# Shaping a nanobody against a MetQ/NlpA family protein

The starting design is a 119-residue nanobody that sits against a bacterial ABC transporter substrate-binding protein of the MetQ/NlpA family, mainly through its CDR3 loop.

Target sequence: MKTLLRLAQAAGVLLALTANAVADEPLKIATSAGPVGQLAAFAAKLAKDKGQDVKIVELSDWVALNEVVNSGDVDANLFQHATYLAIQNKQRGFNLVQVDKVGVIAPVGLFSKKIKSLDEIKPGDSVAIPNEPLNGARGLILLERAGLIKLTPGKGFSVSRFDHREPQEPEDRRTRSGPDLSLARRRHAALVNITYLIPAGGDPKSALLIDRTVDDGLVLRFTARPDKKDDPRLKAFIQVFNSPEVKKFIENKLPAFIPAGFSS

Starting nanobody: QVQLQESGGGLVQAGGSLRLSCAASGSILRINRAGWYRQAPGKLRELVAAITSTGRTDYADSVKGRFTISRDNAKNTVYLQMNSLKAEDTAVYYCNAVLRLRDLLASYWGQGTQVTVSS

Predicted starting complex, target first:
């Protein structure tokens, strides 16, 4: 009688401990290093104040950010827009999805280590253009708005004050952080997304011209596996992220970044 | 805070006229270059007209002699006078302005205004 009762109590305690361990596992979010990591860490601090433990894992290798989500080593990432994800899904055989509309926009800007103003760009000067389709197109439009090129249908692109745009980069170089600053050293100027610029030590305030366009397709958003997109821990963290405090942190602490998809 | 607001779009018969306005608001020092772009369904966005800070203008061949870009620096506003409108002018028209802010030069877009030209 007493021995059977002790076994039943031990089994009940074991099941409770197992259930609690699974429910208490911290949410893990991978981010790019630098400003997006700082943003996620601020949101994680707010989440902790509300009783949610969230671990932020910063990775400098951008290729790895989707691999760790796909493997389940982390629950989600924050670093990419939809076009980058679609390319990665196709190239890597992943089926990752973006979760919620909230996020940030990282502008494209024109940067140089050789000159300090647009007026110093002369005929024959070269401008490096990102190999990524969205950032490349955004960069060419920015050059047209600066009066440096004319975009004409059926003729390709011509630079009204320059001879040529840079040829596209090899695919391998597009998947690594920091290649755009290397191109700026070889050219008079480069079009660079600030998500690459800042981790490489560049200053967004040094832009000769910066793009402030707001569009849903530009938003860096949370990304997860399809079977994890409705995880209650992820949804709770995104709700903390989608708050006035986080929006103000972006506006005040992350130079040139633009909050996007916030409810208020 | 900084924003561009287009107005003046609508429905008009072929041969008619419209005047588009683009007002810049917020903490800006001045409009540098500005321009009007248009995008019809299924087509790429194209430059229609541009104006420099000194008032020099440039036009797409398809609108020369019919459209006039101008600016009022006191009102921080750019205009597009569109005359002799054709069905082919039907599009969403977007204002773009390069704005001098205190610390930087930045490109902004308006939300767009629909122009529909009926035959």
């Amino acid at each position: 009688m007493k021995t059977l009762l002790r076994l039943a109590q031990a089994a009940g305690v074991l099941l409770a401990l197992t259930a609690n361990a699974v429910a208490d596992e911290p949410l893990k979010i991978a981010t790019s290093a630098g400003p997006v990591g700082q943003l996620a860490a601020f949101a994680a601090k707010l989440a902790k104040d509300k009783g949610q433990d969230v671990k932020i894992v910063e990775l400098s290798d951008w290729v790895a950010l989707n691999e760790v989500v796909n493997s389940g080593d982390v629950d989600a990432n924050l670093f990419q827009h939809a076009t980058y994800l679609a390319i990665q899904n196709k190239q890597r055989g992943f089926n990752l999805v973006q979760v919620d509309k909230v996020g940030v926009i990282a502008p494209v800007g024109l940067f140089s280590k050789k000159i300090k103003s647009l007026d110093e760009i002369k005929p024959g000067d070269s401008v490096a253009i990102p190999n990524e389709p969205l950032n490349g197109a955004r960069g060419l439009i920015l050059l047209e708005r600066a009066g440096l090129i004319k975009l004409t249908p059926g003729k390709g692109f011509s630079v009204s004050r320059f001879d040529h745009r840079e040829p596209q980069e090899p695919e391998d170089r597009r998947t690594r952080s920091g290649p755009d600053l290397s191109l700026a050293r070889r050219r008079h100027a480069a079009l660079v997304n600030i998500t690459y610029l800042i981790p490489a030590g560049g200053d967004p305030k040094s832009a000769l011209l910066i793009d402030r366009t707001v569009d849903d397709g530009l938003v860096l958003r949370f990304t997860a596996r399809p079977d994890k997109k409705d995880d209650p821990r992820l949804k709770a963290f995104i709700q903390v992220f989608n708050s006035p405090e986080v929006k103000k942190f972006i506006e005040n602490k992350l130079p040139a970044f633009i909050p996007a998809g916030f409810s208020s | 805070q900084v924003q561009l607001q287009e107005s003046g779009g609508g429905l008009v018969q072929a041969g008619g006229s419209l005047r588009l306005s683009c007002a810049a608001s917020g903490s800006i020092l001045r409009i540098n270059r500005a321009g009007w772009y248009r995008q019809a369904p299924g087509k790429l966005r194209e430059l229609v007209a541009a104006i420099t800070s000194t008032g020099r203008t440039d036009y797409a061949d398809s609108v020369k002699g019919r459209f006039t870009i101008s600016r009022d620096n006191a009102k921080n506003t750019v205009y597009l006078q569109m005359n002799s409108l054709k069905a082919e002018d039907t599009a969403v028209y977007y204002c773009n302005a390069v704005l001098r802010l205190r610390d930087l030069l930045a490109s902004y877009w308006g939300q767009g205004t629909q122009v529909t030209v009926s035959s």

Numbering runs sequentially along each chain, with no antibody scheme. Nanobody residues L105 and S107 form backbone hydrogen bonds with target I210 and R212, along and just beyond a strand. Nanobody Y37, N96 and V98 gather around R145 on a target helix, while R33 in CDR1 reaches target G147.

Every structure and every change in binding here comes from computation, not measurement. Each step mutates the template, the best design so far, and is compared with it.

## 1. What do N96A, L104E and L105T do together?

In CDR3, N96 rests against target R145 and L104 grazes I210. L105 touches target L209 and bonds to I210 through its backbone.

The trio is predicted to boost binding and becomes the template. A96 still meets R145, T105 keeps the backbone bond, and E104 forms a salt bridge with target R212. Nanobody R30 also pairs with target D119, and V98 reaches A146 and L209. The new charge pairs may help, but no single mutation can be credited.

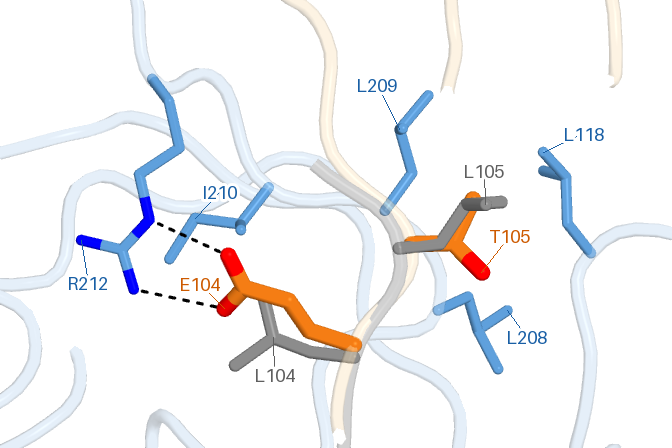
L105T and L104E near target L209, I210 and R212, with old side chains gray, new ones orange and target residues blue. Only one of the repeated predictions is pictured each time, with dashes for its possible hydrogen bonds; a bond that most other predictions lack is treated as absent in the text.

## 2. What happens with A96M?

The small A96 lies against target R145.

Methionine is predicted to boost binding and is carried forward. Its long, flexible side chain plausibly covers more of the arginine's hydrocarbon stem. Nanobody Y37 and L47 gain contacts with target E144, although the new R30 and V98 contacts from step 1 disappear.

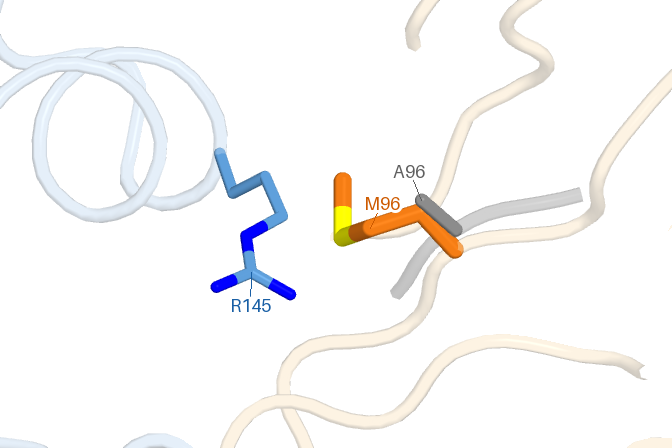
A96M beside target R145.

## 3. How do S107L and Y108M fare?

S107 hydrogen-bonds to target R145, besides its backbone bonds to I210 and R212. Y108 leans on R212.

A predicted boost in binding brings both into the template. L107 keeps the backbone bonds and nestles against target L142 and R145, while M108 only brushes R212. Nanobody R30 regains D119 and V98 regains A146, but the E144 contacts go. Burying leucine against the helix is a likely benefit, though the two mutations are not separated.

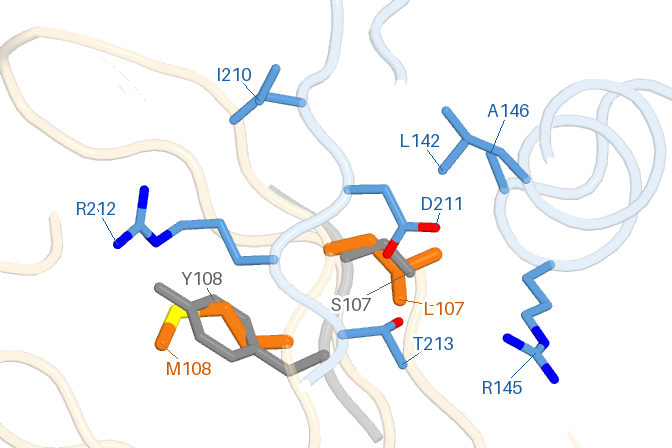
S107L and Y108M with target L142, R145, I210 and R212.

## 4. What comes of D103V with L107N?

In CDR3, D103 skims target K205, and L107 sits against L142 and R145.

This pair is predicted to diminish binding sharply and is dropped. V103 finds no lasting contact. N107 keeps leucine's partners and adds a hydrogen bond to R145, but a polar amide may be a poor trade beside the greasy L142. Losing aspartate's charge could also matter.

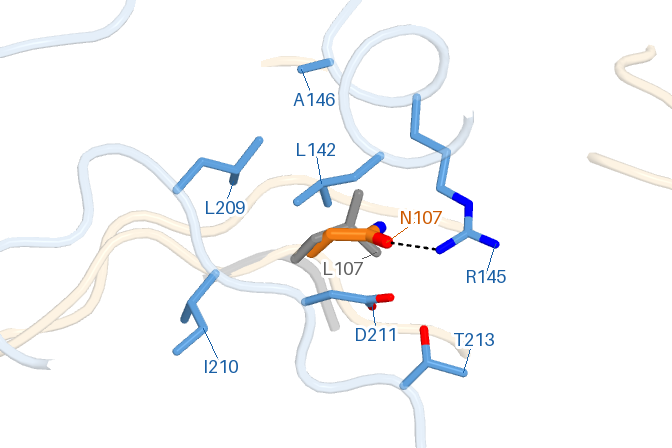
L107N near target L142 and R145.

## 5. What about L107I alone?

Isoleucine is an isomer of the leucine that contacts target L142 and R145.

The swap is predicted to diminish binding, so leucine stays. I107 keeps the backbone bonds and also reaches target L209 and D211, while nanobody V98 loses A146. Branching closer to the backbone may alter how CDR3 settles. Touching more residues need not mean fitting better.

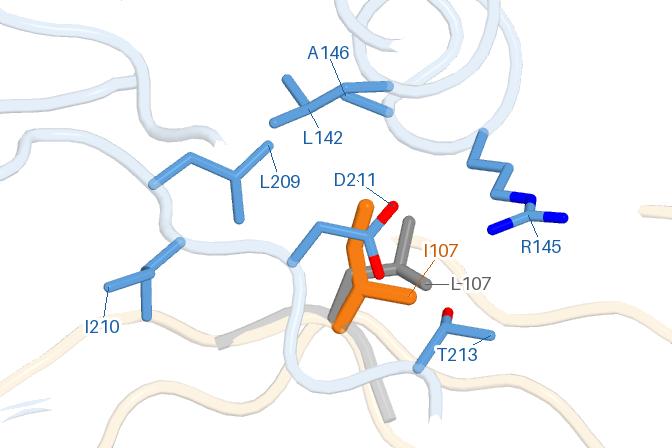
L107I among target L142, R145, L209 and D211.

## 6. What is the effect of R33Q?

R33 in CDR1 hydrogen-bonds to the backbone of target R145 and lies across A146 and G147, where the helix ends.

Glutamine is predicted to diminish binding and is not kept. Of those contacts it retains only A146, and a salt bridge between nanobody D58 and target K150 does not make up the difference. Helix ends expose backbone carbonyls, which arginine's long reach and hydrogen-bond donors probably suit.

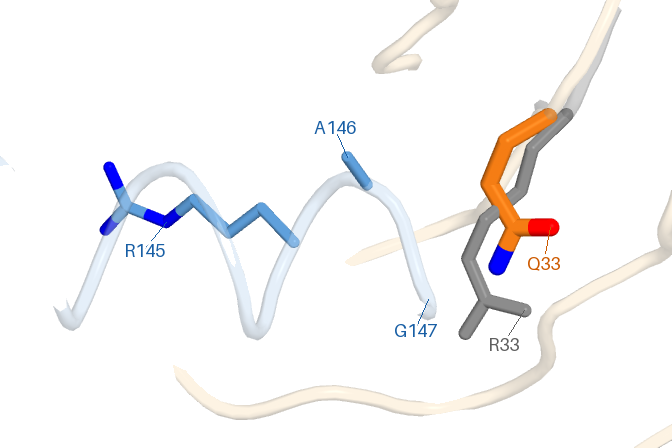
R33Q beside target R145, A146 and G147.

## 7. What follows from R33K, E104R and L107P?

R33 engages the end of the target helix, and E104 now only grazes I210 and R212. L107 supplies both side-chain contacts and backbone bonds.

Together they are predicted to diminish binding greatly, and the template stands. The model cannot place the variant reliably, so its contacts are unknown. Proline lacks the amide hydrogen used in backbone pairing, and R104 could repel target R212, but these are only chemical guesses.

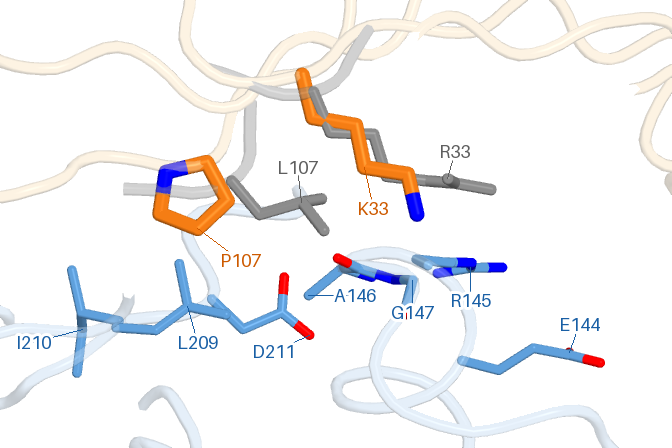
L107P and R33K near target R145, G147 and I210, with the variant laid onto the template's pose.

## 8. How do R33K and L107I combine?

Both original residues touch target R145: R33 bonds to its backbone, and L107 lies against it and L142.

The combination is predicted to diminish binding severely and is set aside. I107 makes the same contacts as in step 5, while K33 keeps only G147. The loss exceeds that of L107I alone, suggesting that lysine's positive charge cannot replace arginine's hydrogen bond.

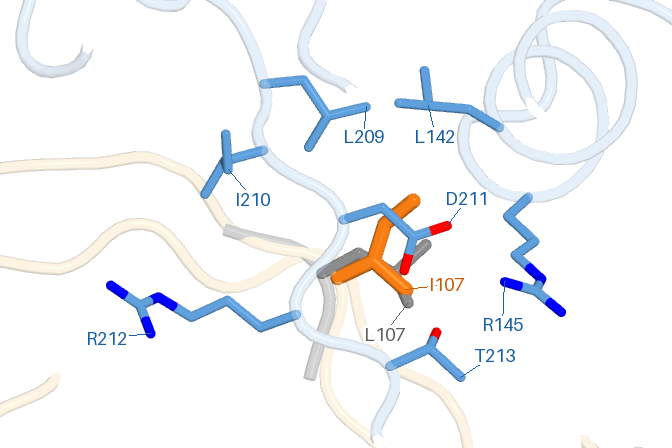
L107I with target L142, R145, L209 and D211.

## 9. Where do R33K, T105N and A106V lead?

R33 bonds to the target helix, T105 pairs with the backbone of I210, and A106 rests on R212.

Here the mutations are predicted to diminish binding steeply, and none is kept. N105 adds a hydrogen bond to the backbone of target L208 and touches L209, and V106 adds I210. K33 contacts A146 and G147 but lacks the bond to R145. That missing bond may contribute; the added contacts offer no explanation for the drop.

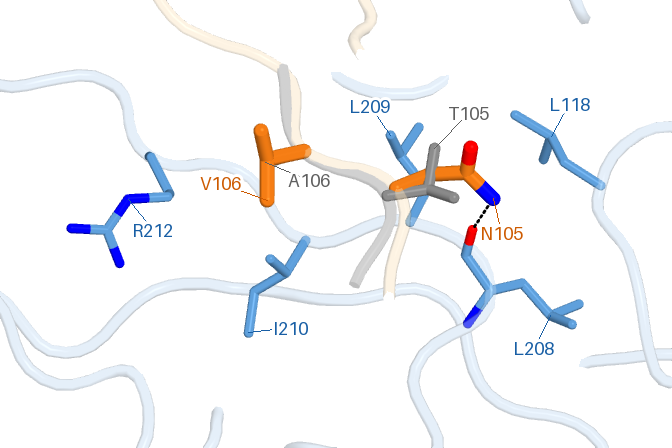
T105N and A106V along target L208, L209, I210 and R212.

## 10. What do R33P and A106V bring?

R33 spans target R145 to G147, while A106 meets R212.

They are predicted to diminish binding heavily, leaving the template in place. No trustworthy binding arrangement emerges. Proline cannot supply arginine's hydrogen bond and may distort CDR1, while valine's share remains unclear.

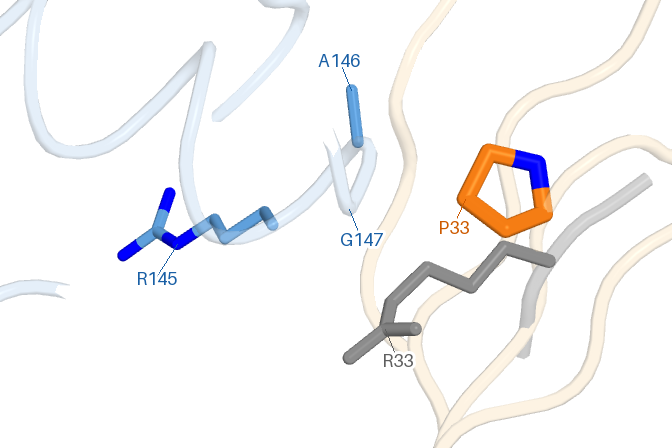
R33P near target R145, A146 and G147.

## 11. How does the nanobody respond to N32Y and T105S?

N32 in CDR1 hydrogen-bonds to target D119, and T105 makes its backbone bond to I210.

Predicted binding is essentially unchanged, and the template is retained. Y32 trades the hydrogen bond for contact with target L118, and S105 keeps its backbone bond while touching L209. Both swaps may be tolerated, or their effects may cancel.

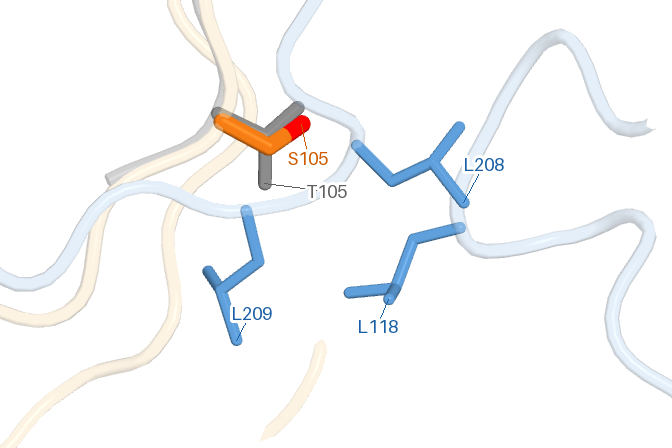
T105S near target L118, L208 and L209.

## 12. What results from N32V, V98L and T105V?

N32 bonds to target D119, V98 touches A146, and T105 pairs with I210.

These nonpolar replacements are predicted to diminish binding greatly and are discarded. L98 and V105 both reach target L209 while keeping the old contacts, but V32 has no consistent partner. Unlike tyrosine, it offers nothing for the lost hydrogen bond, which may be part of the cost. Crowding near L209 is another possibility.

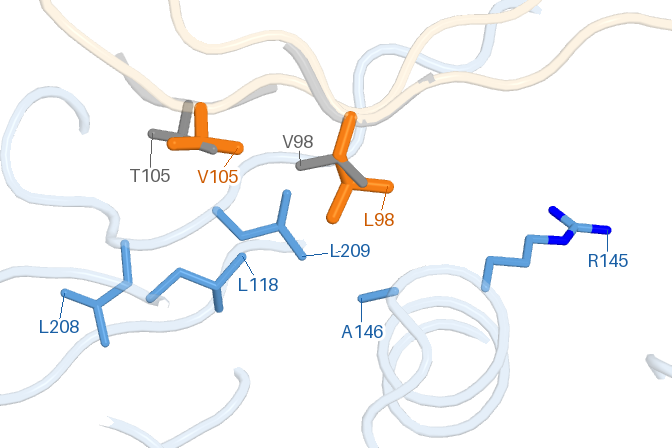
T105V and V98L around target A146 and L209.

## 13. What changes with D103W and L107M?

D103 lies at the fringe, just reaching target K205, while L107 fits against L142 and R145.

This variant is predicted to diminish binding by a wide margin and is not adopted. W103 still only skims K205, and M107 keeps leucine's contacts and adds D211. The contacts do not explain the loss. Methionine may fit less snugly than leucine, or, as in step 4, the charge of D103 may be missed.

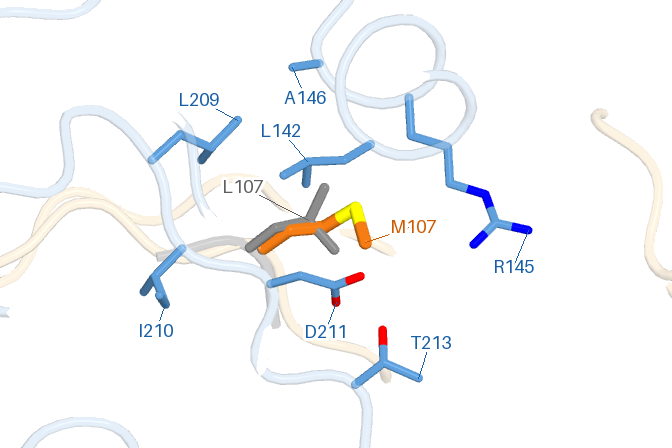
L107M near target L142, R145 and D211.

## 14. What does R33K do alongside T105V?

R33 bonds to the backbone of target R145 and covers A146 and G147. T105 pairs with I210.

The two are predicted to diminish binding, so the template holds. V105 keeps the backbone bond and touches target L209, while K33 retains only A146. The missing bond to R145 is again a plausible cause, though T105V is never tested alone.

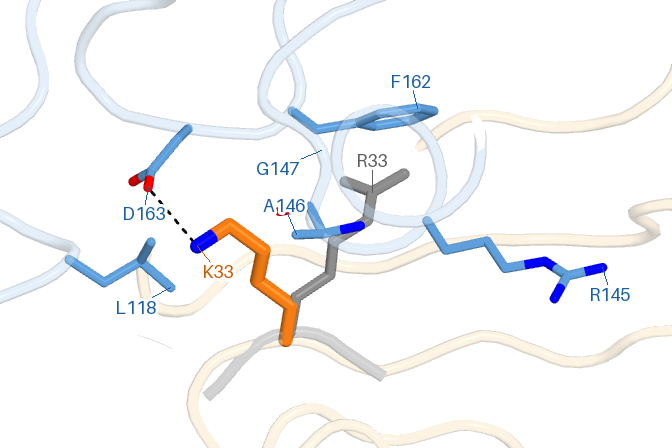
R33K beside target R145, A146 and G147.

## What does this target want from a binder?

The best design comes from step 3 and carries N96M, L104E, L105T, S107L and Y108M. Its interface is modelled with confidence, and it is predicted to bind far better than the start.

Final nanobody: QVQLQESGGGLVQAGGSLRLSCAASGSILRINRAGWYRQAPGKLRELVAAITSTGRTDYADSVKGRFTISRDNAKNTVYLQMNSLKAEDTAVYYCMAVLRLRDETALMWGQGTQVTVSS

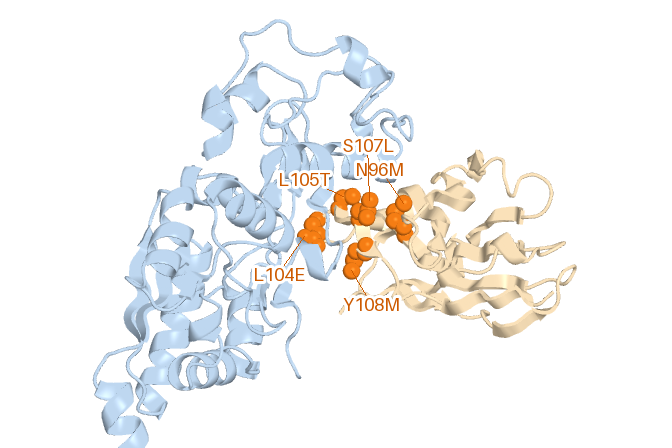
The whole final complex, with the target pale blue, the nanobody pale orange and side chains that differ from the start as orange spheres.

The predictions favor a CDR3 that pairs its backbone with target I210 and R212 through positions 105 and 107, and that surrounds target R145 with nonpolar side chains. Methionine beats alanine at 96, and framework W109 contacts both R145 and T213. At 107, leucine against target L142 is preferred even to isoleucine. The small V98 and A106 meet target A146 and R212, and threonine or perhaps serine suits 105.

In CDR1, the predictions favor arginine at 33, bonded to the backbone at the end of the target helix, with R30 and N32 engaging target D119. Tyrosine may also serve at 32.

They argue against replacing R33 or L107, even with close relatives, since every variant that does so loses ground. Proline at either position, nonpolar residues at 103 and valine at 106 also look best avoided, though each is seen only alongside other mutations.